# Minibinder mutations against a BrnT family toxin

Arginine is the signature residue of this site on the BrnT family toxin, recurring along a helical stretch and around a hydrophobic patch on the neighbouring strands.

Target sequence: MKIKRFDWDNTNIEHIARHNVTPDEAEEAFIDALFRKGRDRRLLVYGVTDAGRYLLVVVILKPDGVARVITARDMSRSERRYYLREKGVW

Starting binder, 68 residues: SDEELKKFFKDMLQENIPDPELVKEIMDFAQSHPKGKEIMEAYQDFAADEPPEEAIAKLLAYIEKLKQ

Modelled complex:
Amino acid sequence: MKIKRFDWDNTNIEHIARHNVTPDEAEEAFIDALFRKGRDRRLLVYGVTDAGRYLLVVVILKPDGVARVITARDMSRSERRYYLREKGVW
Amino acid sequence: SDEELKKFFKDMLQENIPDPELVKEIMDFAQSHPKGKEIMEAYQDFAADEPPEEAIAKLLAYIEKLKQ
């Protein structure tokens, strides 16, 4: 999966700020991510930030490799277990 | 992998549904139904950007639709 650009505006930046996530952290989660296809062009992104924070990022994939972030938040316990198991860490 | 998805599905149900009989009923249905993988993937999708209560409600509605 190649993301060429992220579609940020005040709406989605403010939305993820409610979960204490910055745009930079959301983008970092893509580096070594576990990807899952969701409905309606959604991509579920399970990743870890540079600071070691486990995030779930949900994006809508647009044409030309543009991703619009819908939400970004800390993983739940079950999501973190799933991520670690899929990565072979556990 | 399908094995890890099943474990994840069970973990999510147990985290968010206090009634273990309901958890077992949902697990049994999803494991026996031809679309069981789709059920598990749908719940993963619902839970990603919705509150747990809403994701559970959507899961139950999806299962009811498959029973009709």

Binder helix 1 lies against target S78 to E86, while helix 3 crosses the strands near target R39, R42 and L44. All structures and outcomes here are computed, and none has been checked by experiment. Mutations always refer to the binder, and each mutant is compared with the running best, initially the starting design.

## E4S

E4S is predicted to strengthen binding. In helix 1, the glutamate pairs with target R85 but also lies against Y82 and the acidic E86. Serine gives up the salt bridge and hydrogen-bonds to E86, suggesting that a shorter polar side chain fits better. E4S is carried forward.

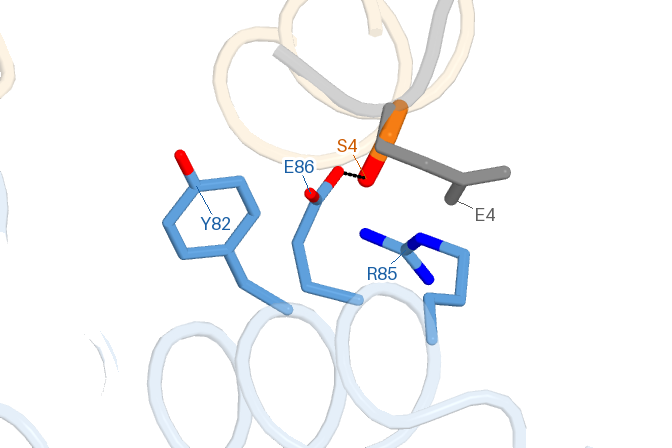
E4S beside target Y82, R85 and E86, with the old side chain gray, the new one orange and target residues blue. Dashes in these pictures mark polar contacts in a single prediction; the description keeps to bonds found in a majority of the models.

## E15P and A48M

Computed binding falls sharply with E15P and A48M. Beforehand, binder E15 hydrogen-bonds to target S78 and A48 rests on target L44; the mutant cannot be placed reliably. Proline may distort helix 1 and methionine may crowd the strands, but their effects are not separated.

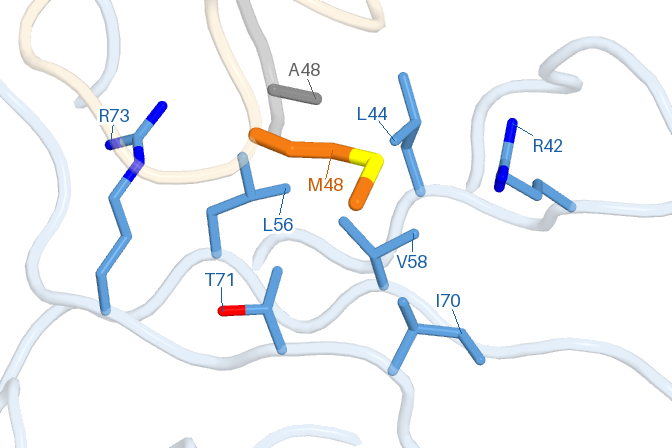
A48M among target R42, L44, L56, V58 and R73.

## A48V

A48V is predicted to weaken binding. Valine keeps alanine's contact with target L44 and its backbone hydrogen bond to R73, and also reaches L56, so the contacts do not explain the loss. Its branched side chain may suit helix 3 less well. Alanine stays.

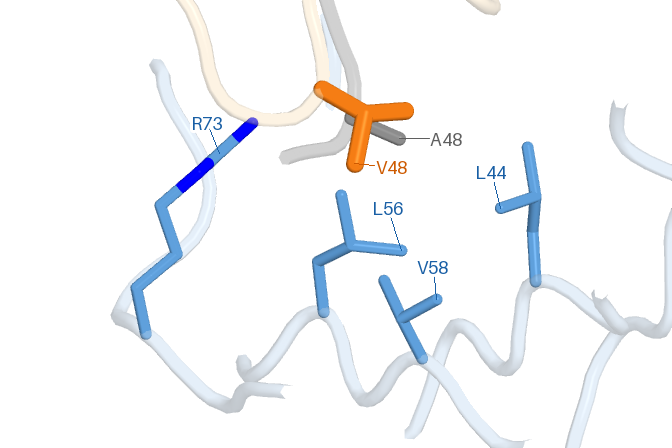
A48V with target L44, L56, V58 and R73.

## F8H and Q44Y

Together, F8H and Q44Y are predicted to be very damaging. Histidine retains phenylalanine's packing against target E79 and Y82 but loses S78. The new tyrosine trades a hydrogen bond to target Y46 for contact with R36. Other contacts go too, including binder E50's salt bridge to target R39. Either mutation could be responsible.

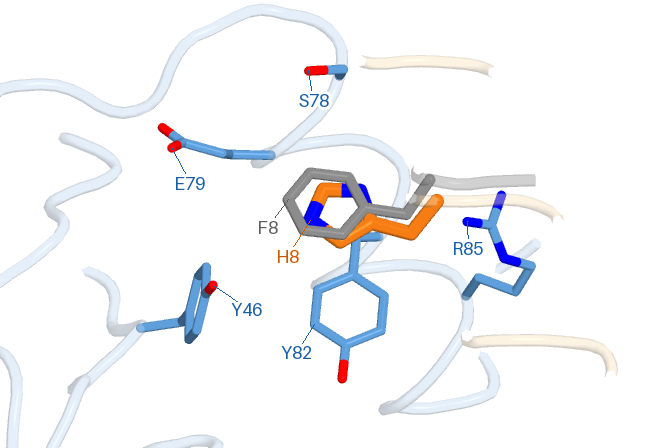
F8H near target Y46, S78, E79 and Y82.

## Q44E

With Q44E, computed binding goes up. This helix 3 glutamate preserves the hydrogen bond to target Y46, lies against R36 and L44, and forms a salt bridge with R36. Binder F8 also gains contact with target Y46. The likely benefit is a complementary charge in nearly the same shape. Q44E joins E4S in the running best.

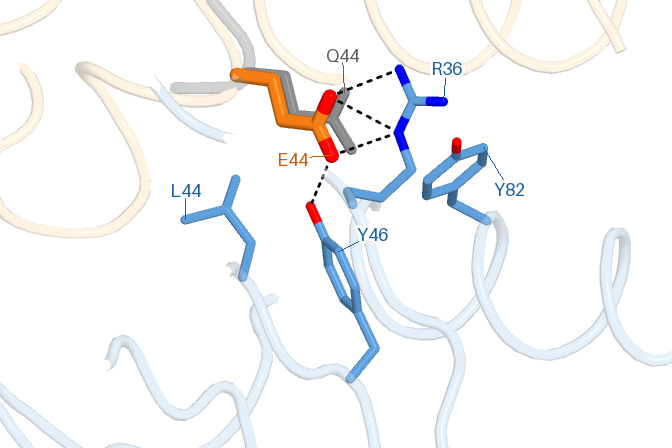
Q44E with target R36, L44, Y46 and Y82.

## D45F

The D45F mutant is far less likely to bind, by the model. Phenylalanine still touches target R39 but loses aspartate's salt bridge there and its contact with G38. The binder shifts, gaining contacts with target S76 and R77 while its E44 parts from target R36. The bulky ring may force this rearrangement.

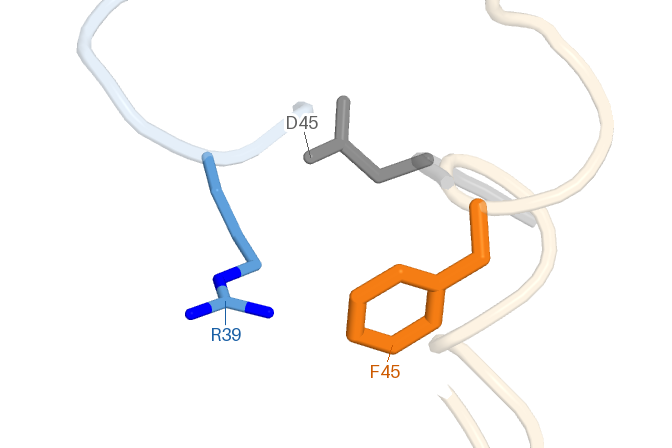
D45F beside target R39, with the old binder laid onto the new pose.

## M12Q

M12Q is predicted to be tolerated, with no clear gain. Both side chains only graze target S78, which suggests a peripheral position. Binder E15 gains a hydrogen bond to target S76 as binder S1 loses one to target E86. The running best keeps methionine.

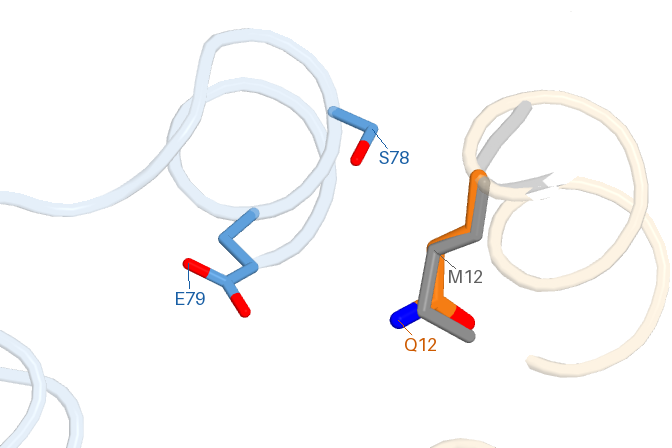
M12Q near target S78 and E79.

## L5H and F8S

Combining L5H with F8S is predicted to weaken binding severely, leaving no dependable bound arrangement. Binder L5 hardly reaches the target, whereas F8 nestles among target Y46, S78, E79 and Y82. Losing that ring is the likelier cause, though neither mutation is tested alone.

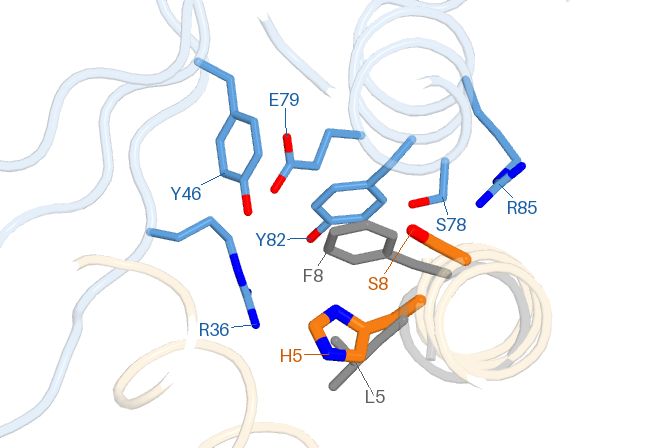
F8S and L5H laid onto the earlier design's pose, near target R36, Y46, S78, E79 and Y82.

## K7A and F46Y

Computed binding holds level with K7A and F46Y. Alanine removes a positive charge near target R81 but also most of lysine's contact with R85, and these effects may cancel. Binder position 46 makes no lasting target contact with either ring. Neither mutation is kept.

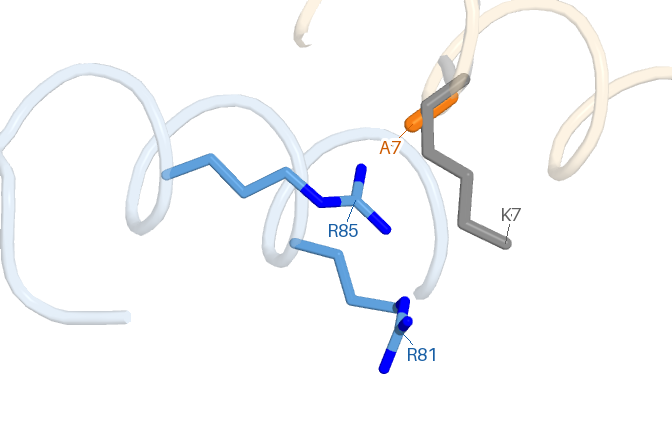
K7A beside target R81 and R85.

## D45G and D49E

The pair D45G and D49E is predicted to be advantageous. Glycine gives up the salt bridge to target R39 and only brushes L44. At binder position 49, aspartate's contact with target T71 gives way to a glutamate that pairs with R42 and lies against V58. The longer reach may outweigh the lost bridge, although the gain belongs to the pair. Both enter the running best.

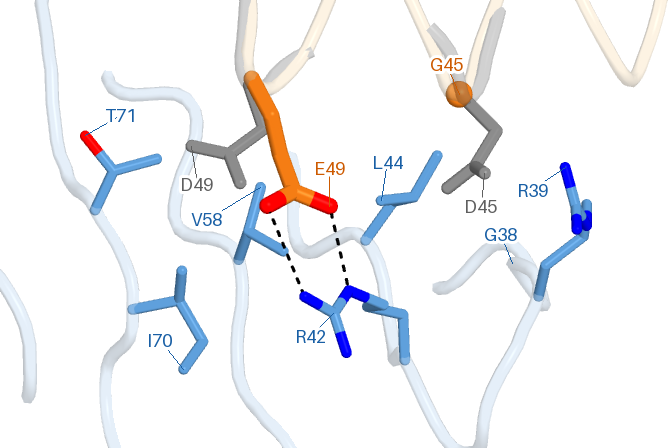
D49E and D45G with target R39, R42, L44, V58 and T71.

## S4D

S4D leaves computed binding about the same. Serine's hydrogen bonds to target R85 and E86 are replaced by packing against Y82 and E86, with like charges close together. A short side chain apparently fits here even when acidic. Serine stays.

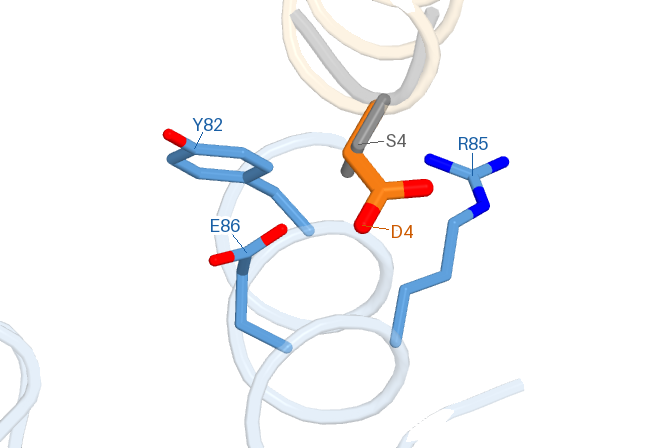
S4D beside target Y82, R85 and E86.

## E15R

By the model, E15R makes binding far less likely. The glutamate accepts hydrogen bonds from the backbone of target R77 and S78 and from the S78 side chain. Arginine cannot play that role and brings positive charge to a basic region, which may explain why no reliable pose emerges.

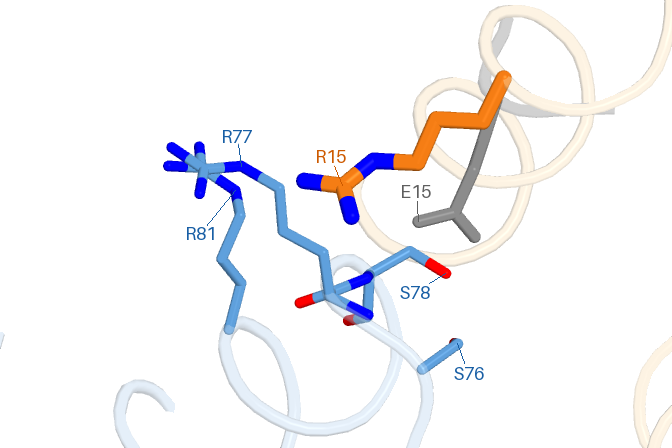
E15R laid onto the earlier design's pose, near target S76, R77, S78 and R81.

## A47P and E49R

A47P with E49R is predicted to be highly damaging, and the binder's placement becomes uncertain. In the running best, the A47 backbone hydrogen-bonds to target R73 and E49 pairs with target R42. Proline could bend helix 3, and arginine could repel R42; either might suffice.

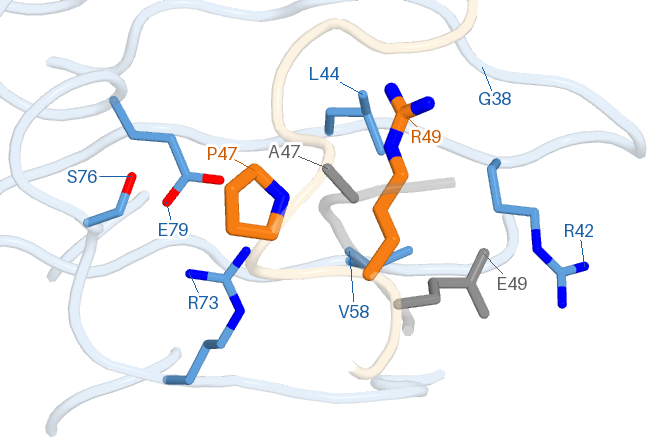
E49R and A47P laid onto the earlier design's pose, near target R42, L44, V58 and R73.

## K10L

K10L is predicted to be neutral. Neither lysine nor leucine steadily engages the target from this helix 1 position, which probably explains the indifference. The mutation is not carried forward.

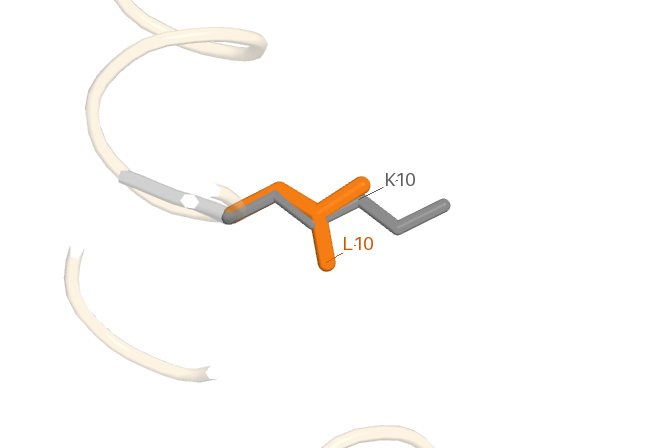
K10L, with no target residue close enough to draw.

## S4D and E49D

Computed binding drops steeply with S4D and E49D. Binder D4 loses serine's hydrogen bonds and sits near the acidic target E86, and binder F8 leaves target Y46. Binder D49 forms salt bridges with target R39 and R42 but no longer touches V58. Since S4D alone is tolerated, the shorter acid at 49, or the combination, is the probable cause.

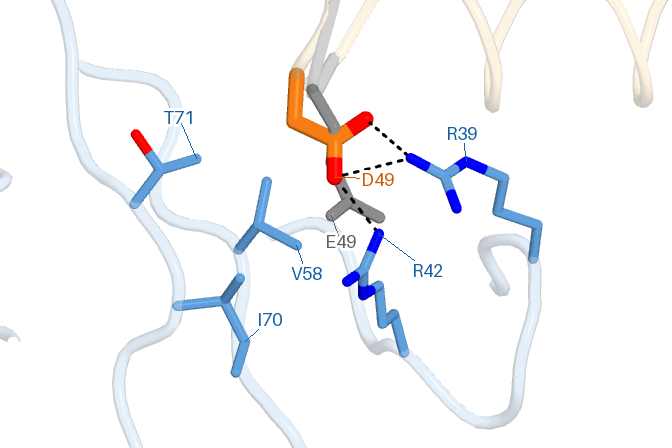
E49D with target R39, R42, V58, I70 and T71.

## E49K

E49K is predicted to weaken binding greatly. Lysine still lies against target V58, but the salt bridge to R42 becomes an encounter between positive charges. Binder S4 also loses its backbone hydrogen bond to target R85. Packing at position 49 appears insufficient without the negative charge.

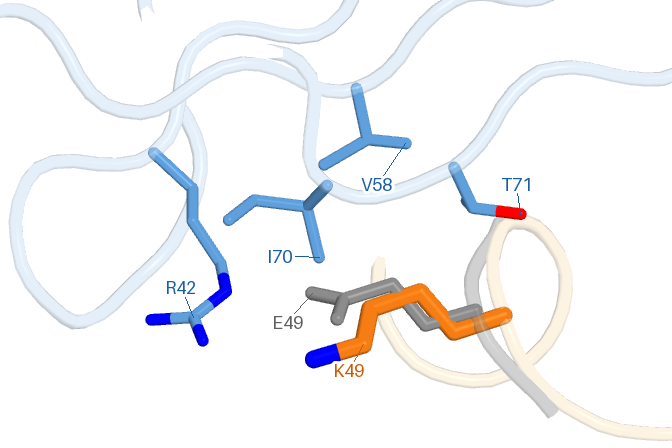
E49K with target R42, V58, I70 and T71.

## M40F and E44L

Computed binding goes down with M40F and E44L. Binder position 40 has no stable target contact before or after. Leucine at 44 loses the salt bridge to target R36 and the hydrogen bond to Y46, and only skims the surface, though binder L5 now reaches R36. The lost polar contacts are the likelier cause, but M40F cannot be excluded.

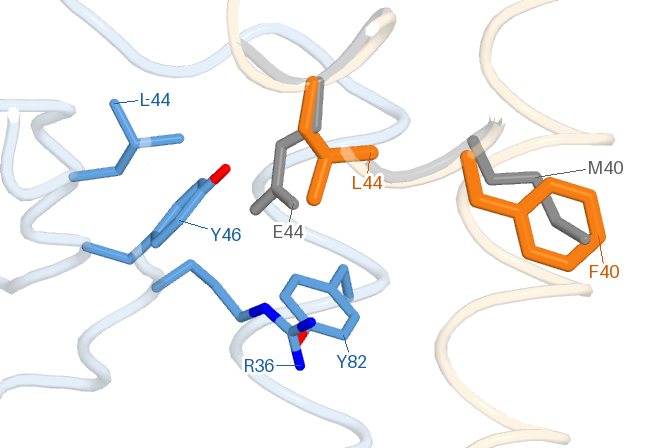
E44L and M40F with target R36, L44, Y46 and Y82.

## The design with E4S, Q44E, D45G and D49E

The best design overall carries these four mutations. By the model it is far more likely to bind than the start, and its interface is predicted with confidence.

Final sequence: SDESLKKFFKDMLQENIPDPELVKEIMDFAQSHPKGKEIMEAYEGFAAEEPPEEAIAKLLAYIEKLKQ

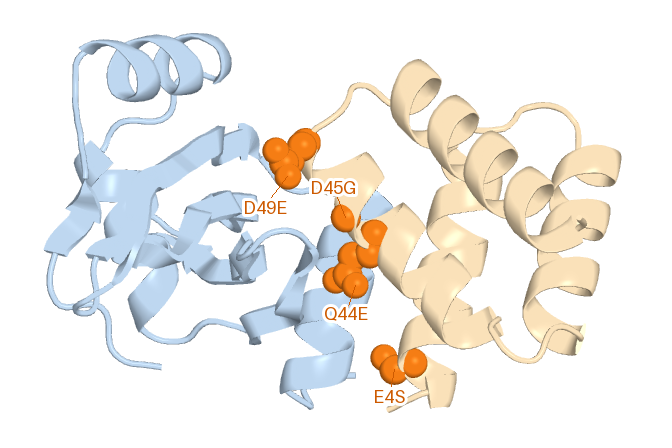
The final complex, with the target pale blue, the binder pale orange and side chains that differ from the start as orange spheres.

## What this target wants

The predictions favor well-placed acids around a small hydrophobic contact. On binder helix 1, they favor a short polar residue at 4 beside target R85 and E86, phenylalanine at 8 against target Y46 and Y82, and glutamate at 15 to accept hydrogen bonds from target R77 and S78.

On helix 3, they favor glutamate at 44 for target R36 and Y46, alanine at 48 over target L44, and glutamate at 49, which both pairs with target R42 and reaches V58. Glycine serves at 45 alongside E49. Binder D11 and E41 add salt bridges to target R81 and R36, respectively, though neither is varied, and the A47 backbone hydrogen-bonds to target R73. Binder positions 7, 10, 12 and 46 tolerate the mutations tried.

The predictions disfavor positive charge at binder positions 15 and 49, a bulky ring at 45, and enlarging the alanine at 48. On the weaker evidence of paired mutations, they also argue against proline in the contact helices, replacing F8, putting leucine or tyrosine at 44, and shortening E49.